# Fitting a helical minibinder to CFA/I fimbrial subunit B

How does a small protein grip a surface made largely of polar side chains and exposed backbone? Water already satisfies those groups, so a binder must replace the hydrogen bonds it displaces, accommodate nearby charges and cover what nonpolar surface it can find. That was the problem posed by a site on CFA/I fimbrial subunit B from Escherichia coli.

The target sequence was: VEKNITVTASVDPVIDLLQADGNALPSAVKLAYSPASKTFESYRVMTQVHTNDATKKVIVKLADTPQLTDVLNSTVQMPISVSWGGQVLSTTAKEFEAAALGYSASGVNGVSSSQELVISAAPKTAGTAPTAGNYSGVVSLVMTLGS

The starting design, a helical minibinder of 82 residues, was: SERMIRLAFLYLLEEFRKEARRVRTLREGRRLMARYAELFSRAVVMILNGGGELSGSERVIHGRAMREFEDEMAEVIEEVLQ

Modelled complex:
């Protein structure tokens, strides 16, 4: 007699963004202020997407519009600009086709080519120096696999 | 602009090979690769549109160029560490 047993398994889709050297992204960054130029230096780091399905698009957005806010005066704010993969991010999702991510040819499990993450801030009015103060803000980057 | 990307590729890869001769550990190799990936990425973005936001087709060109460059660097590091 022959017996047939159906075996099933499931693997959830996974996506993560790491520094190109393999380390996790920092949980906090400081934008250094230059008194000479009266501007903030950008935070820049090369990153790679790690996924278990390199054939899918990557969808990237910010959960909220990020701002630096003076910790003592909440009416003093500056926009935070975030770019990744050569694209300025916003709350509107941007799609990155798998071809733009430069995954290795191995297919299902992949590490993308390096893509730069840039976090910067400046006063909303161009040419304006930042008001003196201590500022804090949150960048909530959302990265998902497309369908 | 593909010609310019090719020139930047060859130049930066040769500079990478020179520094890679001093690499003794995988961690050192990864750090060096990350540094040169940054340099090449910025060069490609500058060549494609002067440092601005890349179009969809420019992103594909950038991604392919980056993959090729990083694969070549990985080969160099493997040879140095064997």
């Amino acid at each position: 007699v022959e017996k047939n047993i159906t075996v099933t398994a499931s693997v959830d889709p996974v996506i993560d963004l790491l520094q190109a050297d393999g380390n996790a992204l920092p949980s906090a960054v400081k934008l250094a202020y230059s008194p000479a130029s009266k501007t903030f230096e950008s935070y820049r780091v090369m990153t790679q997407v790690h996924t278990n399905d390199a054939t899918k698009k990557v969808i990237v957005k910010l959960a909220d519009t990020p701002q630096l806010t003076d910790v003592l005066n909440s009416t003093v704010q500056m926009p935070i600009s975030v770019s990744w993969g050569g694209q300025v991010l916003s709350t509107t999702a941007k799609e990155f086709e798998a071809a733009a991510l430069g995954y290795s040819a191995s297919g299902v499990n992949g590490v993308s080519s390096s893509q730069e993450l840039v976090i910067s801030a400046a006063p909303k009015t161009a040419g304006t120096a930042p008001t003196a103060g201590n500022y804090s803000g949150v960048v909530s980057l959302v990265m998902t696999l497309g369908s | 602009s593909e010609r310019m990307i090719r020139l930047a590729f060859l130049y930066l890869l040769e500079e990478f090979r020179k520094e890679a001769r001093r690499v003794r550990t995988l961690r050192e190799g990864r750090r060096l690769m990350a540094r040169y990936a940054e340099l090449f990425s910025r060069a490609v973005v500058m060549i494609l549109n002067g440092g601005g936001e890349l179009s969809g087709s420019e992103r594909v060109i950038h991604g392919r160029a980056m993959r090729e460059f990083e694969d070549e660097m990985a080969e160099v590091i493997e040879e140095v560490l064997q």

Every structure and binding outcome here was computed, and none was measured. Each trial mutated the best binder so far, which we will call the reference, and was compared with it.

## The third helix and the loop before it

Trial 1 put asparagine in place of Arg59 and tyrosine in place of Arg67. Arg59 had touched the target's Gln87, Glu95 and Phe96, while Arg67 hydrogen-bonded to the target backbone at Gly102 and Val111. According to the structural model, the pair greatly decreased binding. No reliable docking emerged, perhaps because tyrosine could not reproduce arginine's bonds to backbone carbonyls, though either mutation could have been responsible.

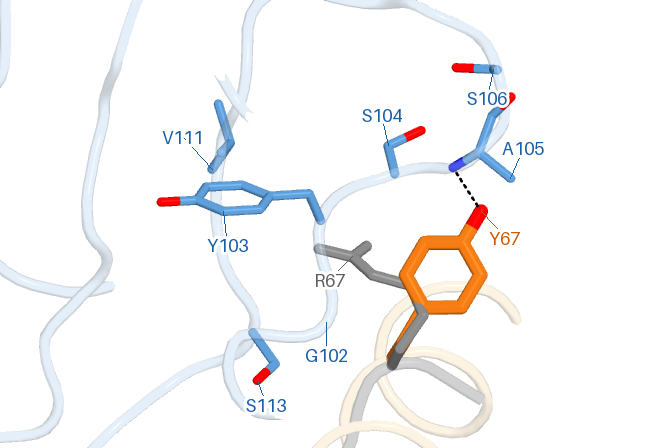
Tyrosine (orange) in place of Arg67 (gray), with target residues in blue, including Gly102, Ser104 and Val111. Each close-up shows one of several predicted models, with close polar atoms joined by dashes; the text goes by what most predictions agree on, which may be fewer bonds.

Trial 2 used glutamate in place of Arg3, which had no lasting target contact, and arginine in place of Val60, which rested against the target's Ala99 and Ala100. Incorporating both was predicted to reduce affinity. The binder's placement became uncertain. A long, charged side chain may have suited that small nonpolar patch poorly, although it was never tested alone.

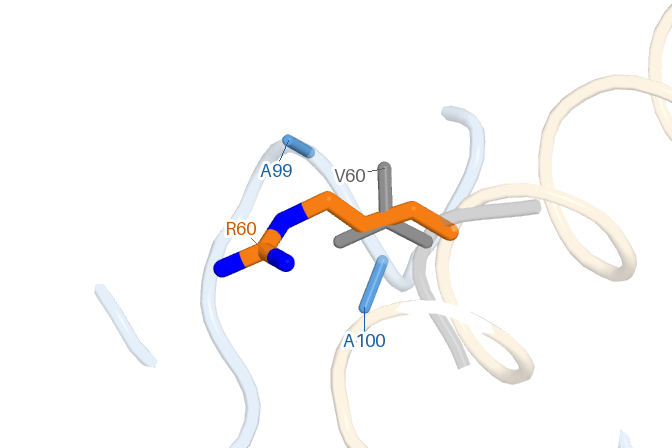
Arginine in place of Val60, beside target Ala99 and Ala100.

Trial 3 tried leucine in place of Glu53 and valine in place of Arg59. Both original residues touched the target's Gln87, and Glu53 also bonded to its Val88 backbone and formed a salt bridge with its Lys94. If both were applied, binding was expected to stay about flat. Leu53 lay against target Val88, and Val59 against target Gln87 and Phe96. Nonpolar contact may have offset the lost polar bonds. The reference was retained.

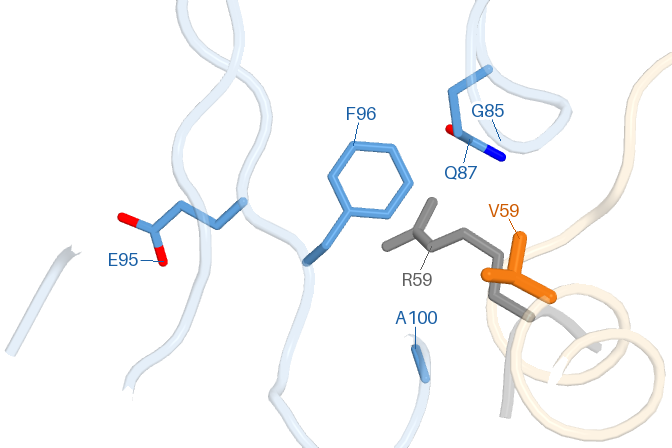
Valine in place of Arg59, near target Gln87, Glu95 and Phe96.

Trial 4 again used leucine in place of Glu53, now with threonine in place of Met66, which had leaned on the target's Ser114. In the structural model, binding decreased sharply, and no dependable complex formed. Since Leu53 had been tolerated alongside Val59, suspicion fell on threonine, which is shorter than methionine and less at home in a helix.

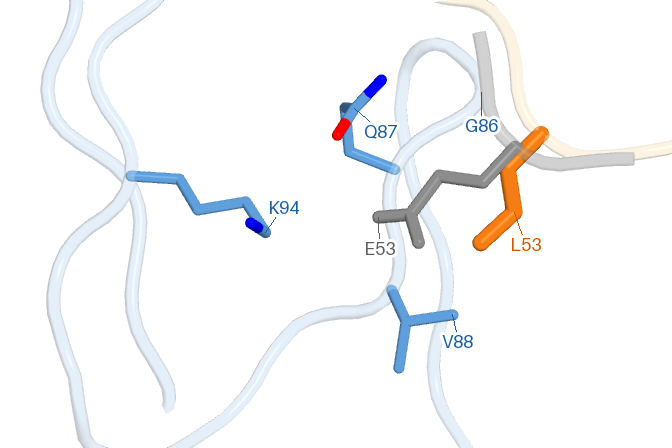
Leucine in place of Glu53, near target Gln87, Val88 and Lys94.

Trial 5 combined tryptophan in place of Glu38, which lay against the target's Met46, with phenylalanine in place of Arg67, the partner of target Gly102 and Val111. Incorporating them was predicted to reduce affinity greatly. The docking was unresolved. Phenylalanine cannot donate side-chain hydrogen bonds, but tryptophan's bulk was also a plausible cause.

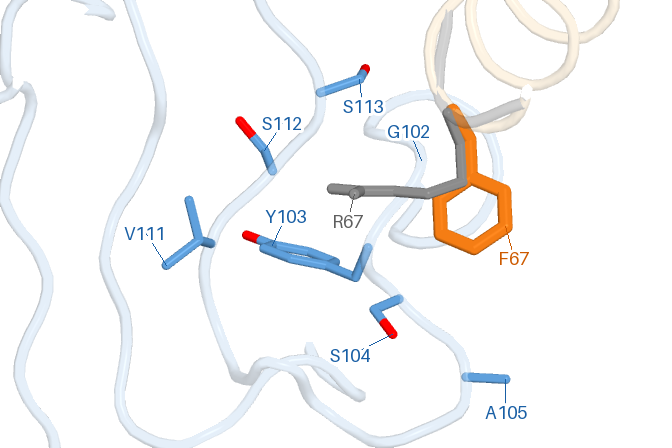
Phenylalanine in place of Arg67, near target Gly102, Ser104 and Val111.

Trial 6 introduced tyrosine in place of Arg59 and glutamine in place of Met66, which had touched the target's Gln87 region and Ser114, respectively. With both applied, binding was expected to go far down. No trustworthy pose remained, and crowding by the ring could not be distinguished from loss of methionine's packing.

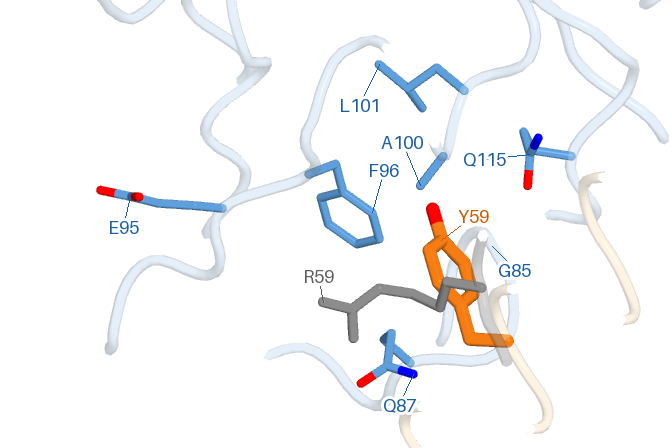
Tyrosine in place of Arg59, near target Gln87, Phe96 and Ala100.

## The second helix and the target's serine-rich loop

Trial 7 put lysine in place of Glu38 and isoleucine in place of Ser41. Glu38 had sat on the target's Met46 near its Glu116, while Ser41 only grazed that methionine. According to the structural model, the pair greatly decreased binding, leaving the pose in doubt. Lysine offered an opposite charge to Glu116, but added bulk at either position may have outweighed it.

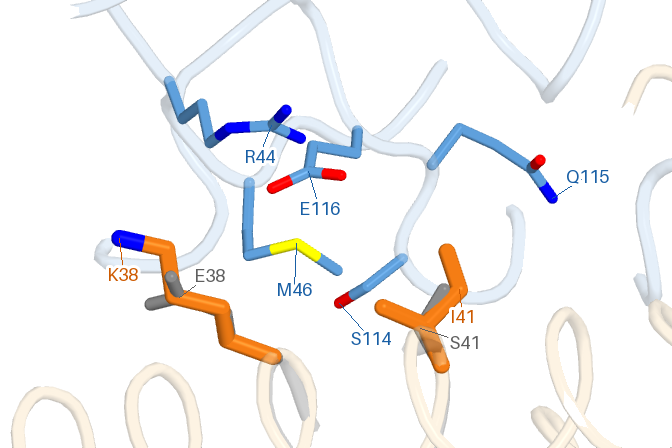
Lysine in place of Glu38 and isoleucine in place of Ser41, near target Arg44, Met46 and Glu116.

Trial 8 tested lysine in place of Arg42, which formed a salt bridge with the target's Glu116 close to its Arg44. Incorporating it was predicted to reduce affinity. Lys42 lost the bridge yet stayed near the positive Arg44, so it probably kept the repulsion without the compensating attraction.

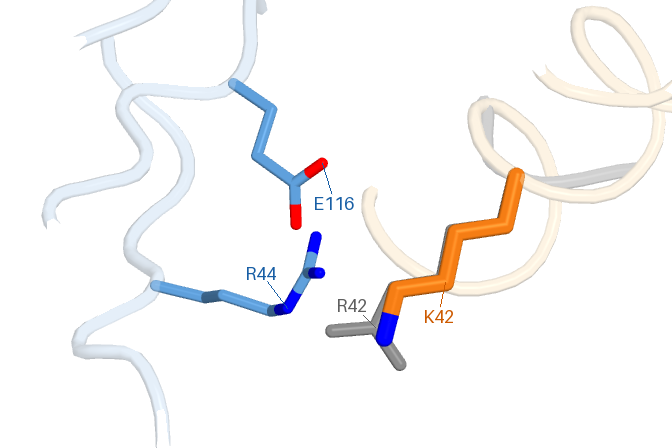
Lysine in place of Arg42, beside target Arg44 and Glu116.

Trial 9 tried asparagine in place of Glu70, which touched the target's Ser113 and hydrogen-bonded to the side chain and backbone of its Ser114. If this was applied, binding was expected to go down steeply. The binder found no convincing position, suggesting that a shorter, neutral amide was a poor substitute for the carboxylate.

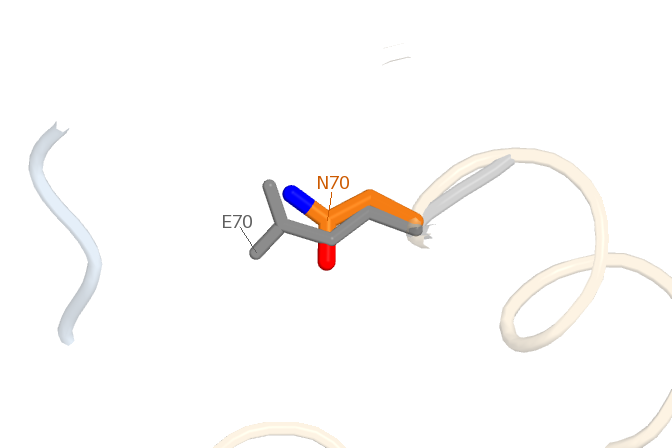
Asparagine in place of Glu70, with the old binder laid onto the new pose and no target residue near enough to draw.

Trial 10 put glutamine in place of Glu38, which rested on the target's Met46 close to the like charge of its Glu116. According to the structural model, this greatly increased binding. Gln38 kept the methionine contact and hydrogen-bonded to Glu116. With almost the same shape, the amide apparently turned a repulsion into an attraction. This design became the reference.

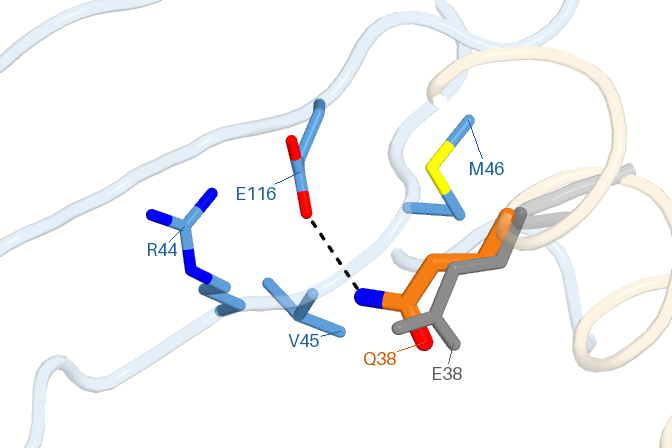
Glutamine in place of Glu38, near target Arg44, Met46 and Glu116.

Trial 11 tested aspartate in place of Glu70, which now bonded to the target's Gln48 as well as its Ser114. Incorporating it was predicted to reduce affinity. Asp70 kept the bonds to Ser114 but lost Gln48 and the close fit against target Ser113 and Ser114, probably because it was one carbon shorter.

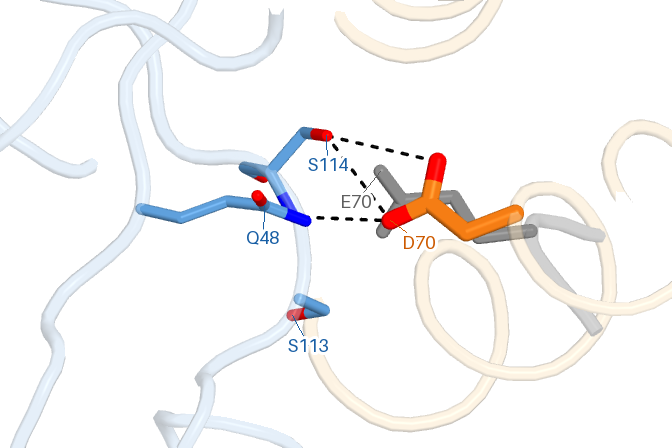
Aspartate in place of Glu70, near target Gln48, Ser113 and Ser114.

Trial 12 paired leucine in place of Val60, on the target's Ala99 and Ala100, with glycine in place of Glu70, at its Ser114. With both applied, binding was expected to go far down. No clear docking survived. Glycine removed the carboxylate and may have loosened the helix, while leucine's share remained unknown.

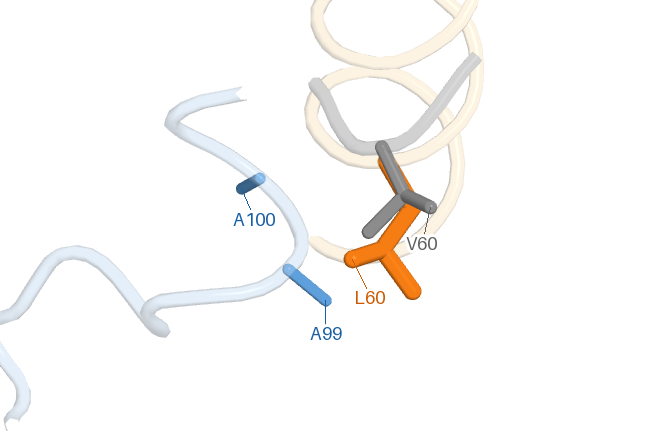
Leucine in place of Val60, beside target Ala99 and Ala100.

## The target-facing side of the third helix

Trial 13 combined serine in place of Arg59, which lay against the target's Gln87 and Phe96, with aspartate in place of Glu70, the partner of its Gln48 and Ser114. According to the structural model, the pair increased binding. Ser59 bonded to Gln87, Asp70 held Ser114, and the binder's Leu54 gained a backbone bond to target Gly86. Because aspartate alone had been unfavorable, serine seemed to supply the benefit, at least in this pairing, perhaps by letting the neighboring loop settle. Both mutations entered the reference.

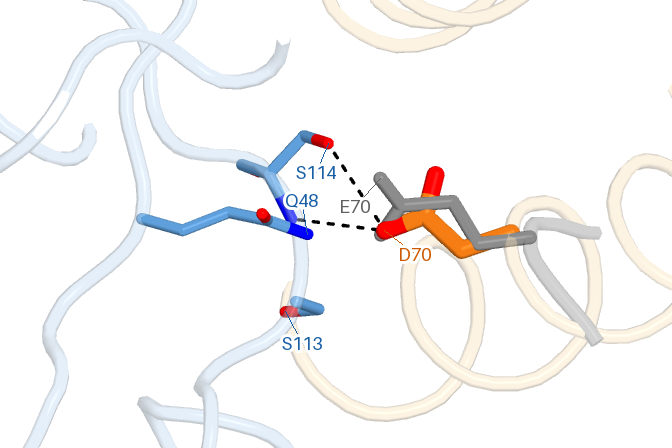
Aspartate in place of Glu70, with target Gln48, Ser113 and Ser114.

Trial 14 put asparagine in place of Gly63, whose backbone hydrogen-bonded to the target's Ser113. Incorporating it was predicted to reduce affinity sharply. Asn63 bonded to target Gln115 and the backbone of target Ala100, but the binder's Ser59 lost target Gln87 and its Val60 lost target Ala99. The added side chain probably pushed its neighbors out of position.

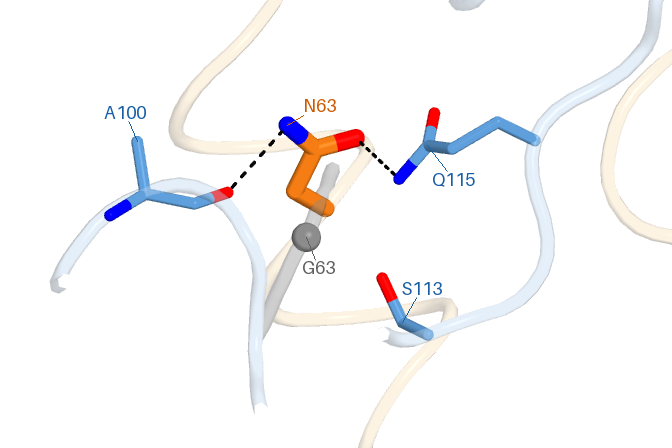
Asparagine in place of Gly63, near target Ala100, Ser113 and Gln115.

Trial 15 tried arginine in place of His62, which only brushed the target's Ser114 and Gln115. If this was applied, binding was expected to go far down. Arg62 bonded to Gln115, but the backbone bond between binder Leu54 and target Gly86 disappeared. Accommodating the longer side chain may have disturbed that loop.

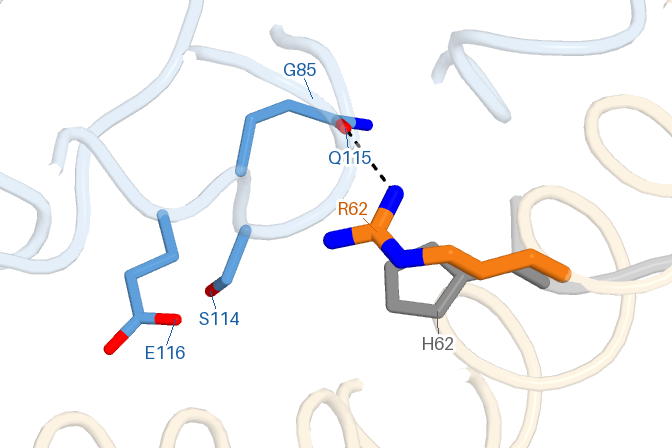
Arginine in place of His62, near target Ser114, Gln115 and Glu116.

## The target's Met46 and Gln87 patches and the binder's scaffold

Trial 16 tested isoleucine in place of Ala37, which sat against the target's Met46. In the structural model, binding decreased greatly, and the binder could not be placed with confidence. The likeliest reading was that a space suited to a methyl group could not take a larger, branched chain.

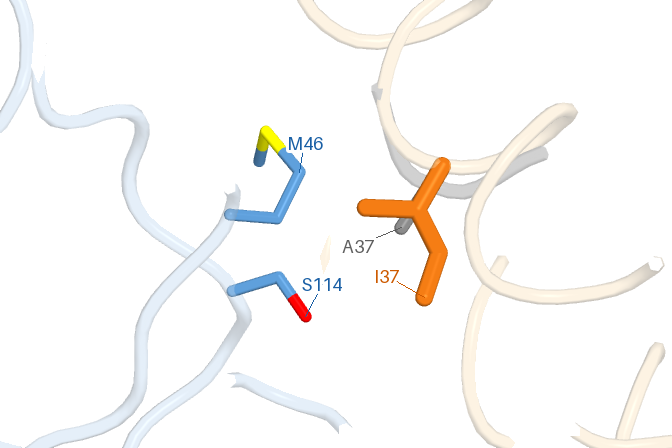
Isoleucine in place of Ala37, near target Met46 and Ser114.

Trial 17 put tyrosine in place of Ser59, the hydrogen-bond partner of the target's Gln87. Incorporating it was predicted to reduce affinity greatly. The ring touched target Gly85, Phe96 and Ala100, but the Gln87 bond vanished, as did binder Glu53's salt bridge to target Lys94. A rigid ring apparently fitted only at its neighbors' expense, where flexible arginine had been accommodated.

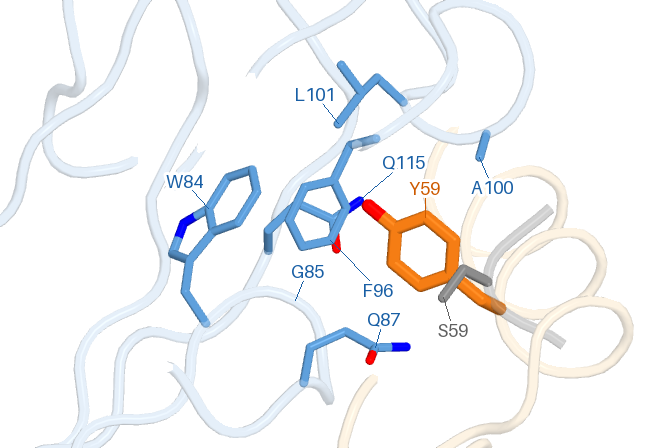
Tyrosine in place of Ser59, near target Gly85, Gln87, Phe96 and Ala100.

Trial 18 introduced glutamate in place of Gln38, which bonded to the target's Glu116, and aspartate in place of Ser41, at the edge of its Met46. With both applied, binding was expected to go down sharply. No reliable pose emerged. Repulsion from Glu116 was a likely cause, consistent with trial 10, although aspartate's share was not isolated.

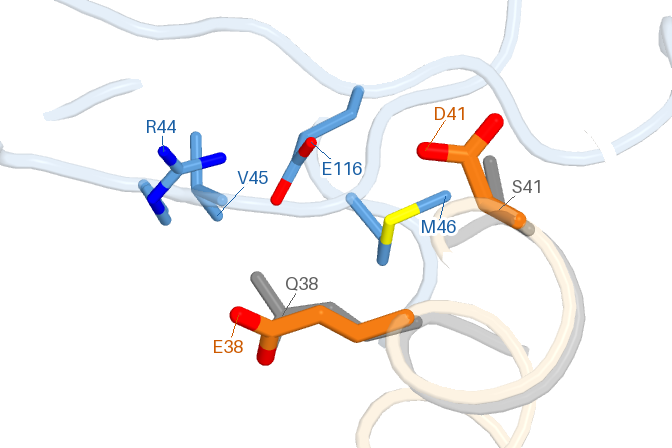
Glutamate in place of Gln38 and aspartate in place of Ser41, near target Arg44, Met46 and Glu116.

Trial 19 tried leucine in place of Phe9 and alanine in place of Glu68, neither of which consistently touched the target. According to the structural model, the pair increased binding, and both were carried forward. The new residues made no lasting contact either. Binder Arg67 gained a bond to the target's Ser112 backbone, while binder Arg42 lost its salt bridge. These contacts did not explain the gain.

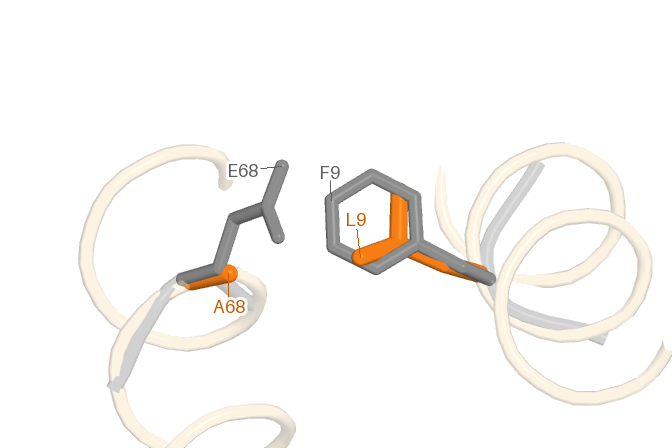
Leucine in place of Phe9 and alanine in place of Glu68, with no target residue near enough to draw.

## The whole interface

The best design came from trial 19 and was predicted to bind far better than the start. It carried Leu9, Gln38, Ser59, Ala68 and Asp70.

Its sequence was: SERMIRLALLYLLEEFRKEARRVRTLREGRRLMARYAQLFSRAVVMILNGGGELSGSESVIHGRAMRAFDDEMAEVIEEVLQ

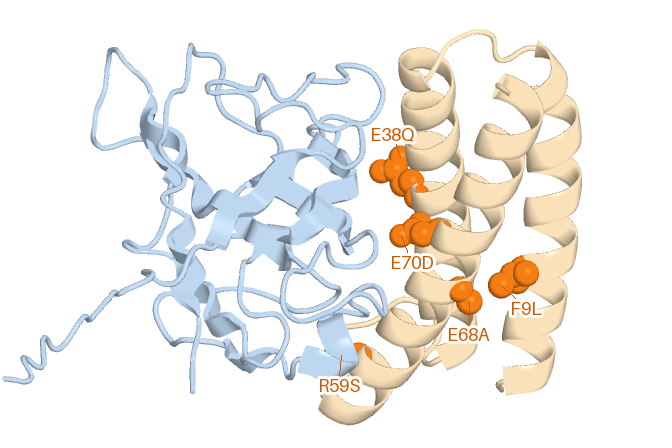
The final complex, with the target pale blue, the binder pale orange and side chains that differ from the start as orange spheres.

So what did this target want? On the binder's second helix, the predictions most clearly favored a neutral amide at 38, covering target Met46 and bonding to target Glu116, with a small alanine at 37. Arginine was preferred to lysine at 42, although its salt bridge was absent from the best design.

Along the third helix, they favored a small polar serine at 59 and glycine at 63. Asp70 supplied a carboxylate for target Ser114, but was an improvement only together with Ser59. The best design also kept Val60 on the target's alanine pair, Met66 on its Ser114, Arg67 bonded to its loop backbone, and Glu53 and Leu54 along its Gly86 to Val88, though none of those binder residues was mutated alone.

The predictions argued against negative charge at 38, added bulk at 37, 62 or 63, an aromatic ring at 59, and loss of the carboxylate at 70. A new contact was often a poor trade when it displaced those already there.